User: Which surface of this bacterial ACT domain-containing protein does my 77-residue minibinder cover?

Target: MKRIEVISLNRIGLVREISNVIRRLNGNIITHTANVVTDEKNTYVSHFTADINFAASSENEAVSRRLRRIKNVRQVIVTDL

Starting binder: MTYAEAIKILLEDVYLMLKDFLEFGPEYVFVQISNGKPTDKSVEKVIKKYKKEFKKLEKLWKKKGKTLIVKFIKIKN

Predicted starting complex, target first:
Amino acid sequence: MKRIEVISLNRIGLVREISNVIRRLNGNIITHTANVVTDEKNTYVSHFTADINFAASSENEAVSRRLRRIKNVRQVIVTDL
Amino acid sequence: MTYAEAIKILLEDVYLMLKDFLEFGPEYVFVQISNGKPTDKSVEKVIKKYKKEFKKLEKLWKKKGKTLIVKFIKIKN
Repeated sequence: MKRIEVISLNRIGLVREISNVIRRLNGNIITHTANVVTDEKNTYVSHFTADINFAASSENEAVSRRLRRIKNVRQVIVTDL
Repeated sequence: MTYAEAIKILLEDVYLMLKDFLEFGPEYVFVQISNGKPTDKSVEKVIKKYKKEFKKLEKLWKKKGKTLIVKFIKIKN
């Protein structure tokens, strides 16, 4: 199981795009935490956190690279649980 | 942008994802939504509206034989 955190500009469609990338990688979201945080410039940003089961072995960097292609994504953190 | 506007955008986005999952997603999802920022009346209105919408969505998931649990929690950070 992996934990994925995505920090990005807060916009409609962001979470949907993240979940679509995860689904294309054969991941199933088990838990999701949604949060609005501020960045260093006091701009509100989205903090997506999810615990995800991947059916096949996936490298964390490959997952991270795919998620960073999403528009307005600022940071991706992938950790093994 | 205000915190109320920011949280509304987030909640709508989560709602749309969970609606998509009803069709082509996991059979069980547990969602936690943080509302730990100071709450004023505009924030309270937004949260109250979406709590109702998420409850409706939980019922739709149950009708499809799936489980959705959405909790609003206070998280530091």

Model: It covers the target's strand from Asn28 to Val36, nearby Tyr44, and the loop from Asn10 to Gly13 with the helix that follows. The binder's first strand pairs with that target strand, while its first helix lies across the site. All structures and binding effects here are computed rather than measured, so they may be mistaken.

User: What does M17V do?

Model: It ranks lower than the starting design, which remains the current lead. Met17, in the binder's first helix, rests against target Val15, Ser19 and His32. With valine, the binder cannot be placed reliably. A shorter, branched side chain probably fails to span this patch.

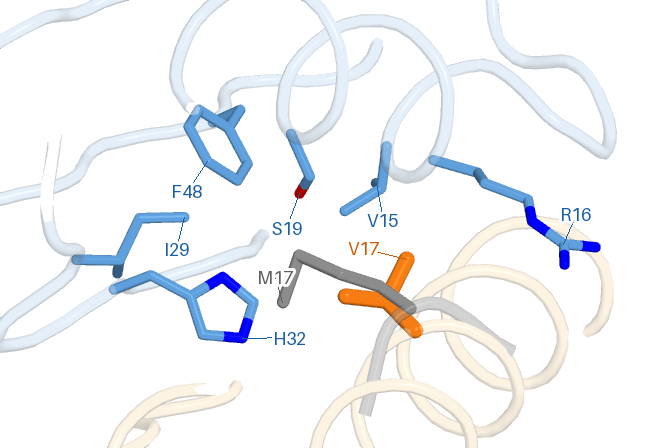
M17V is shown near target Val15, Ser19 and His32, with the old side chain gray, the new one orange and target residues blue. Each close-up shows one of several predicted models, with close polar atoms joined by dashes; some don't hold up in repeat predictions, and the text doesn't count them.

User: How about V14L?

Model: Predicted affinity decreases, so valine stays. Binder Val14, in the same helix, only grazes target His32 and Ala34, and the leucine variant has no dependable modelled arrangement. Extra bulk may crowd the interface, though such light contacts do not establish that.

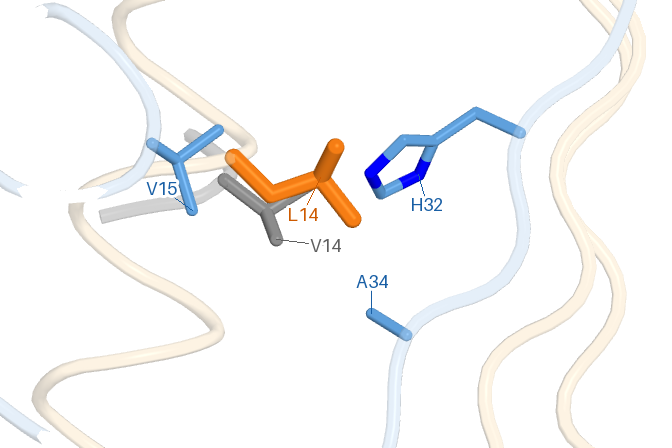
V14L is shown with target Val15, His32 and Ala34.

User: What happens with Q32F?

Model: It ranks far higher and becomes the current lead. This binder strand position keeps its backbone hydrogen bonds to target His32 and Ala34, and the ring adds packing against Thr33. Elsewhere, binder Phe24 meets target Arg23, while binder Phe30 leaves target Thr31. Phenylalanine suits strands and can cover threonine's methyl group, which may explain the gain.

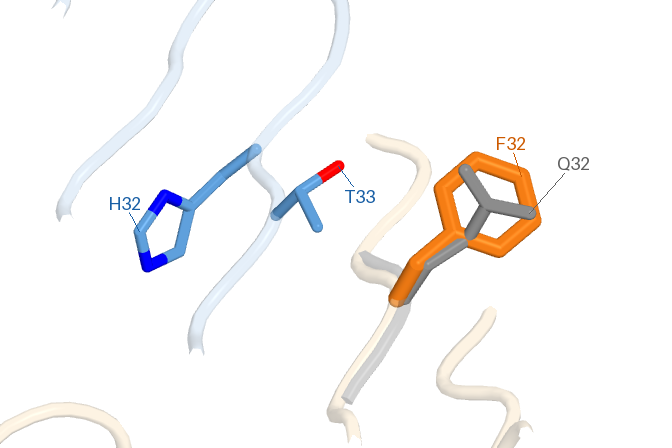
Q32F is shown with target His32 and Thr33.

User: And Y3Q?

Model: This mutation is far inferior by the score and is dropped. Tyr3, early in the binder's first helix, lies against target Val36 and Tyr44, whereas glutamine reaches only Tyr44. Binder Ser34 also loses its hydrogen bond to target Asn35. These losses may outweigh new packing by binder Met1 and Leu16.

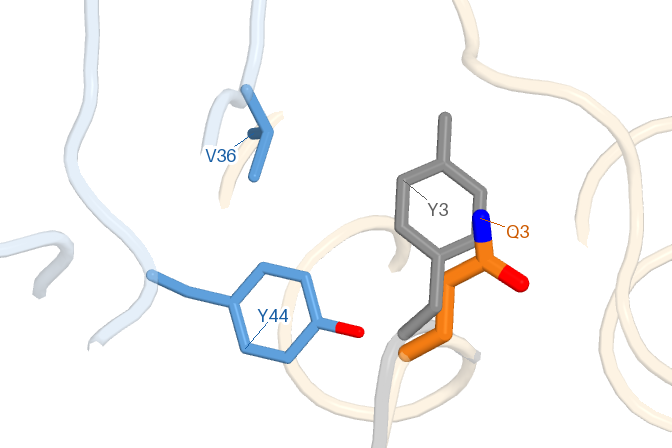
Y3Q is shown with target Val36 and Tyr44.

User: How does L10N fare?

Model: Predicted affinity increases, so L10N joins Q32F in the current lead. Leucine in the binder helix touches target Ala34, Asn35 and Val36; asparagine retains only Val36. Binder Tyr3 gains hydrogen bonds to target Val36 and Tyr44, and binder Met1 settles against Tyr44, although some packing on the target loop disappears. The smaller, polar residue may let the helix seat differently.

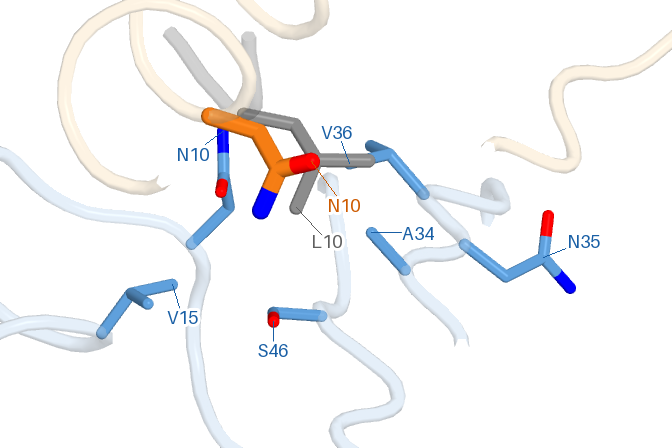
L10N is shown with target Asn10, Ala34, Asn35, Val36 and Ser46.

User: What about T2S?

Model: The ranking is essentially unchanged, and threonine stays. Either residue, just ahead of the binder helix, only brushes target Tyr44, so threonine's extra methyl group seems to matter little.

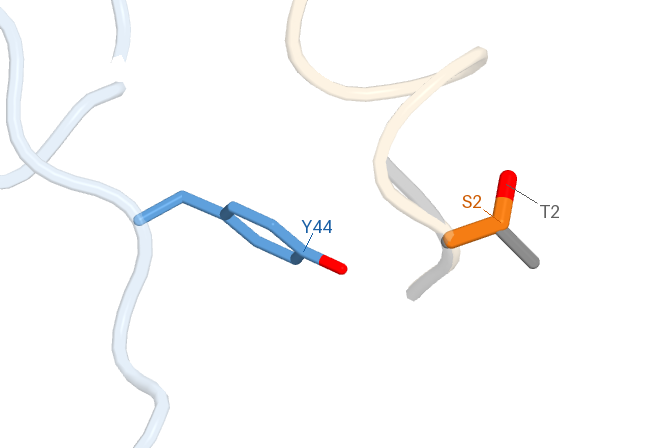
T2S is shown beside target Tyr44.

User: What does F30M change?

Model: It ties with the current lead and is not adopted. Both residues hydrogen-bond from the binder strand to target Ile30 and His32. These bonds join backbone to backbone, which probably explains why another hydrophobic side chain serves equally well.

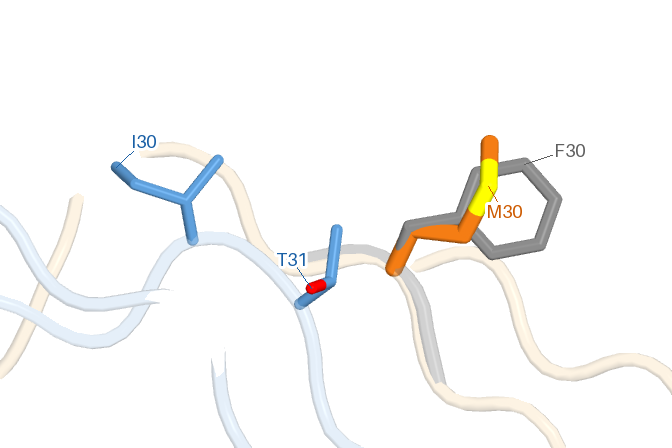
F30M is shown with target Ile30 and Thr31.

User: How does D13I turn out?

Model: Predicted affinity decreases sharply, and aspartate stays. From the binder helix, Asp13 hydrogen-bonds to the backbone of target Gly13, Leu14, Val15 and Arg16. A carboxylate suits the exposed amide groups where a helix begins. Isoleucine's side chain cannot accept such bonds, plausibly why no reliable bound structure emerges.

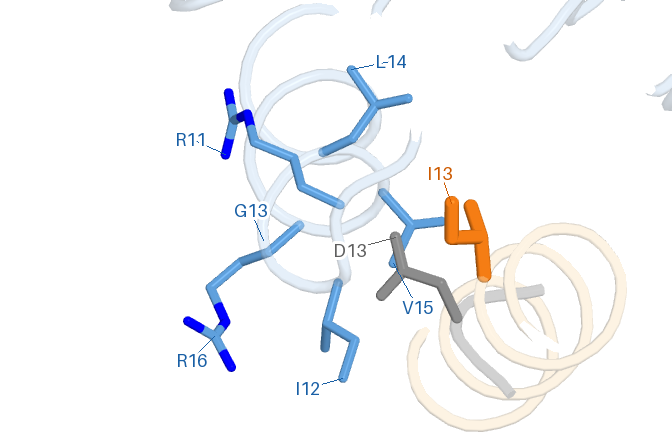
D13I is shown with the target segment from Arg11 to Arg16.

User: And D13Q?

Model: It ranks lower and is set aside. Glutamine bonds to the backbone of target Gly13, Leu14 and Val15, with Arg11 replacing Arg16. Binder Tyr3 loses its hydrogen bonds, and binder Met1 leaves target Tyr44. The longer, neutral side chain seems an imperfect substitute for aspartate.

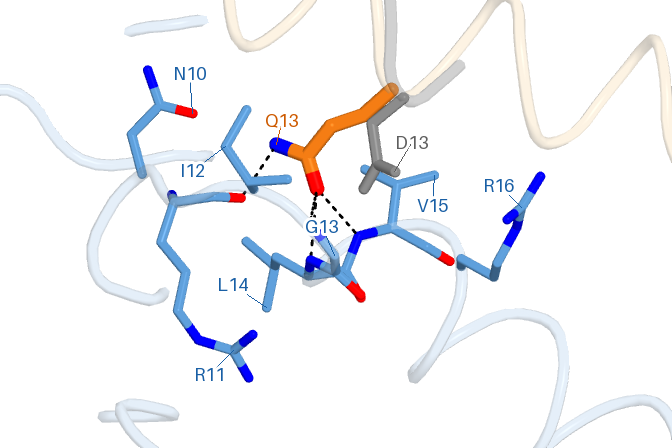
D13Q is shown with the target segment from Asn10 to Arg16.

User: What comes of Y28V?

Model: Predicted affinity holds about steady, so the current lead stands. At this binder strand position, tyrosine and valine both merely skim target Ile29 and Ile30, suggesting that the ring contributes little at this step.

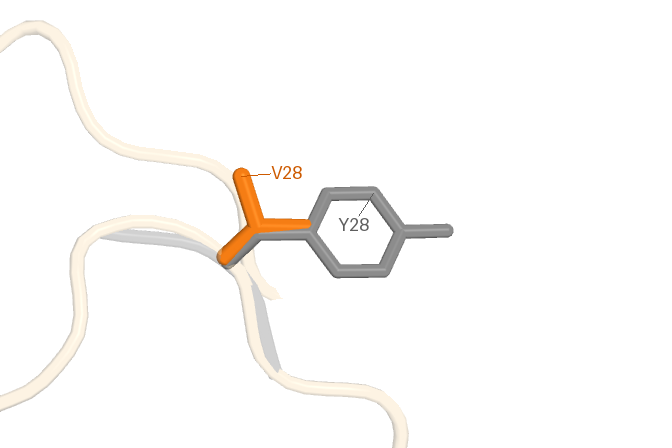
Y28V is shown with no target residue close enough to be drawn.

User: How about D20A?

Model: The variant is inferior by the score and is not kept. Asp20, in a binder loop, forms a salt bridge with target Arg16, while alanine makes no lasting contact. Binder Asp13 also loses its bond to that arginine's backbone, and binder Tyr3 parts from target Val36. The charge pair may help position the helix.

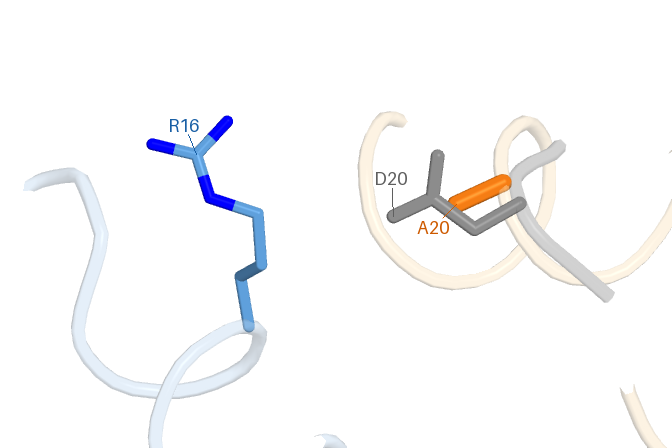
D20A is shown beside target Arg16.

User: What does D13A do?

Model: It ranks far lower, leaving the current lead intact. Alanine removes the carboxylate that bonds to the target backbone from Gly13 to Arg16, and the binder's placement becomes uncertain. Since small alanine and bulky isoleucine both cost more than glutamine, hydrogen bonding appears to be the main requirement.

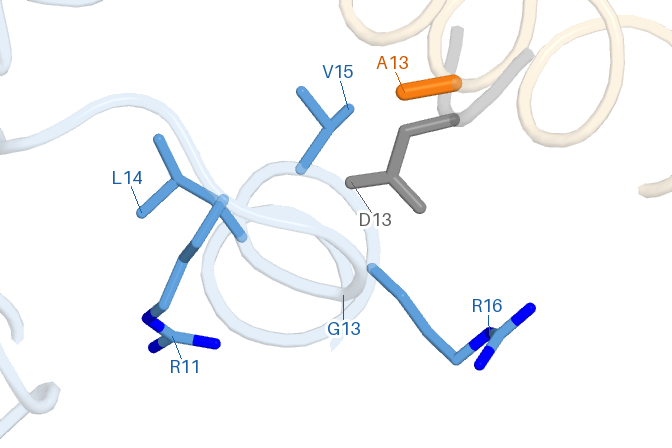
D13A is shown with target Gly13, Leu14, Val15 and Arg16.

User: What happens with V29T?

Model: It is superior by the score and joins Q32F and L10N in the current lead. Binder Val29 hardly meets target Ile29 and Ile30, but Thr29 pairs its backbone with Ile30 and His32, previously the role of binder Phe30. This suggests that the strand pairing slips by one residue. Binder Asn10 gains hydrogen bonds to target Asn10 and Ser46, as does the backbone of binder Gly25 to target Asn28. These gains may outweigh binder Tyr3 losing its bond to target Val36 and binder Asp13 leaving target Arg16.

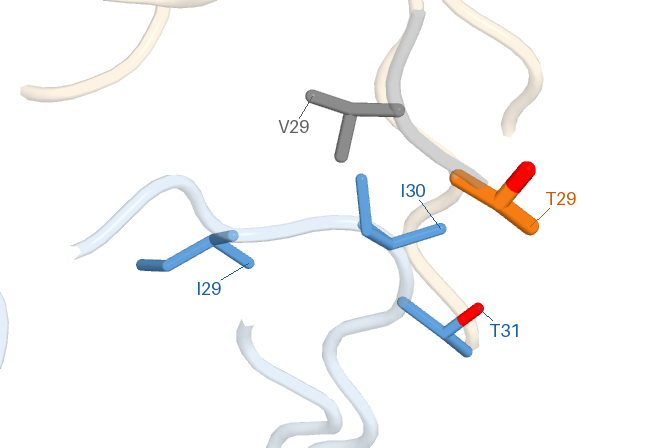
V29T is shown with target Ile29, Ile30 and Thr31.

User: How does Y3E fare?

Model: It ranks about level, and tyrosine stays. Glutamate still lies against target Tyr44 but gives up the backbone hydrogen bond there and the packing on Val36. Among other shifts, binder Ala6 picks up target Val36, possibly compensating. Y3Q belongs to an earlier design, so the ring's value may depend on its surroundings; the contacts do not settle the difference.

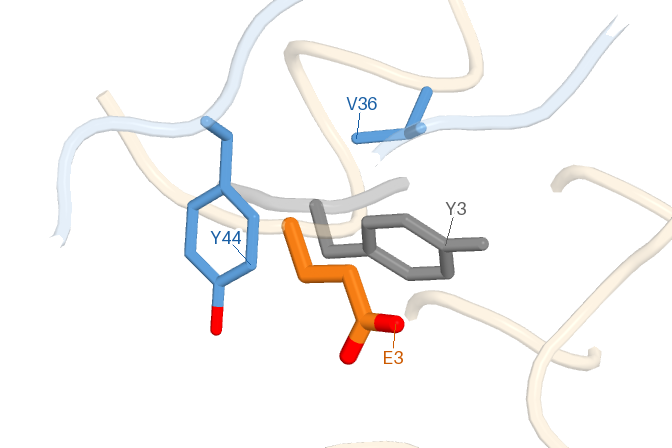
Y3E is shown with target Val36 and Tyr44.

User: And V31T?

Model: There is no clear change in predicted affinity, so valine remains. Threonine preserves the binder strand's backbone bonds to target His32 and Ala34 but loses valine's packing on Thr33. The binder helix gains packing on the target loop while shedding some contacts with target Tyr44 and a hydrogen bond to target Asn10. These changes may roughly cancel.

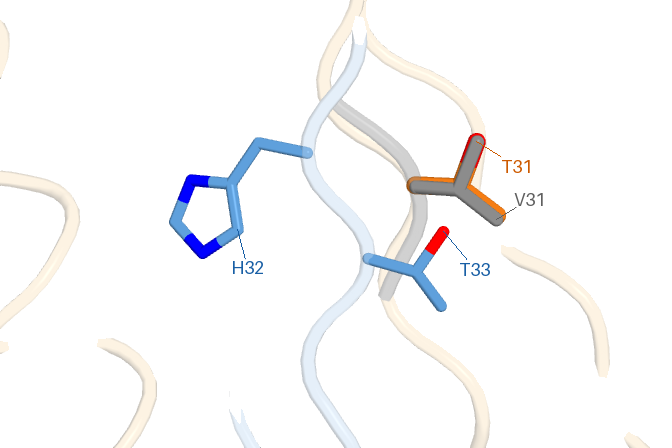
V31T is shown with target His32 and Thr33.

User: What about F24I?

Model: The two designs are comparable by the score, and phenylalanine is retained. Phe24, in a binder loop, now only grazes target Arg23 and Asn28, and isoleucine grazes just Asn28. There is apparently little packing to lose.

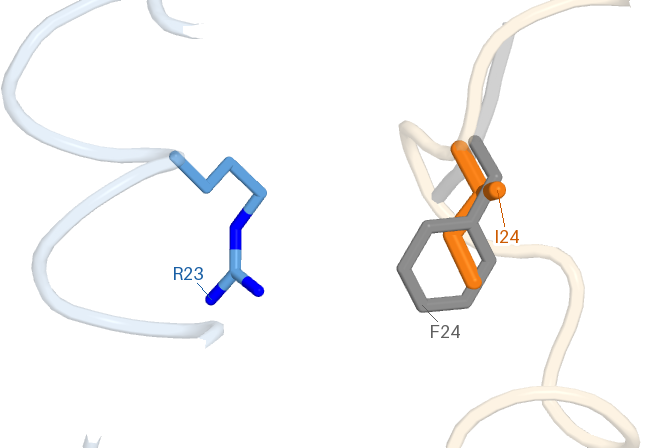
F24I is shown beside target Arg23.

User: Which design is best overall?

Model: Q32F+L10N+V29T, which ranks far higher than the start and has a confidently predicted interface.

Final binder: MTYAEAIKINLEDVYLMLKDFLEFGPEYTFVFISNGKPTDKSVEKVIKKYKKEFKKLEKLWKKKGKTLIVKFIKIKN

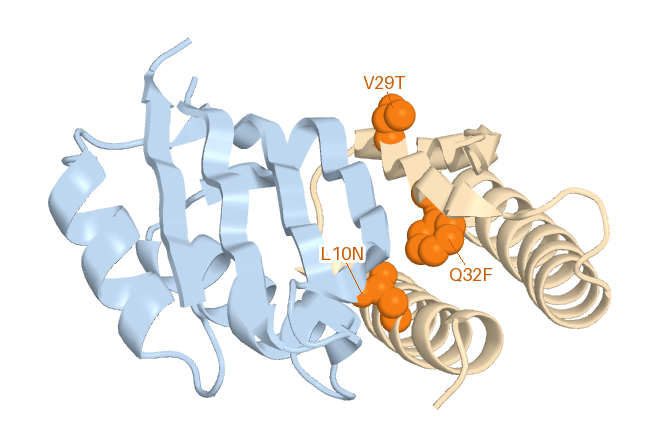
The whole final complex is shown with the target pale blue, the binder pale orange and the side chains of Q32F+L10N+V29T as orange spheres.

User: What does this target want from a binder?

Model: The predictions favor a short, negatively charged hydrogen-bond acceptor at binder position 13, facing the start of the target helix. Beside it, they prefer Met17 to valine against target Val15 and Ser19, and Val14 to leucine against target Val15 and His32. At binder position 10 they favor polar asparagine, which finally bonds to target Asn10 and Ser46.

They also favor backbone pairing with target Ile30, His32 and Ala34, supplied in the final model by binder Thr29, Val31 and Ile33. Threonine is preferred to valine at 29, and aromatic phenylalanine to glutamine at 32, where it ends up against target Ala34. Acidic Asp20 is preferred to alanine, although the final model's salt bridge instead joins binder Glu23 to target Arg23.

Binder positions 2, 24, 28, 30 and 31 tolerate the mutations tried, without gain. Tyr3, over target Val36 and Tyr44, calls for caution, since glutamine is very costly in one design and glutamate neutral in another. Above all, the predictions argue against nonpolar replacements for Asp13.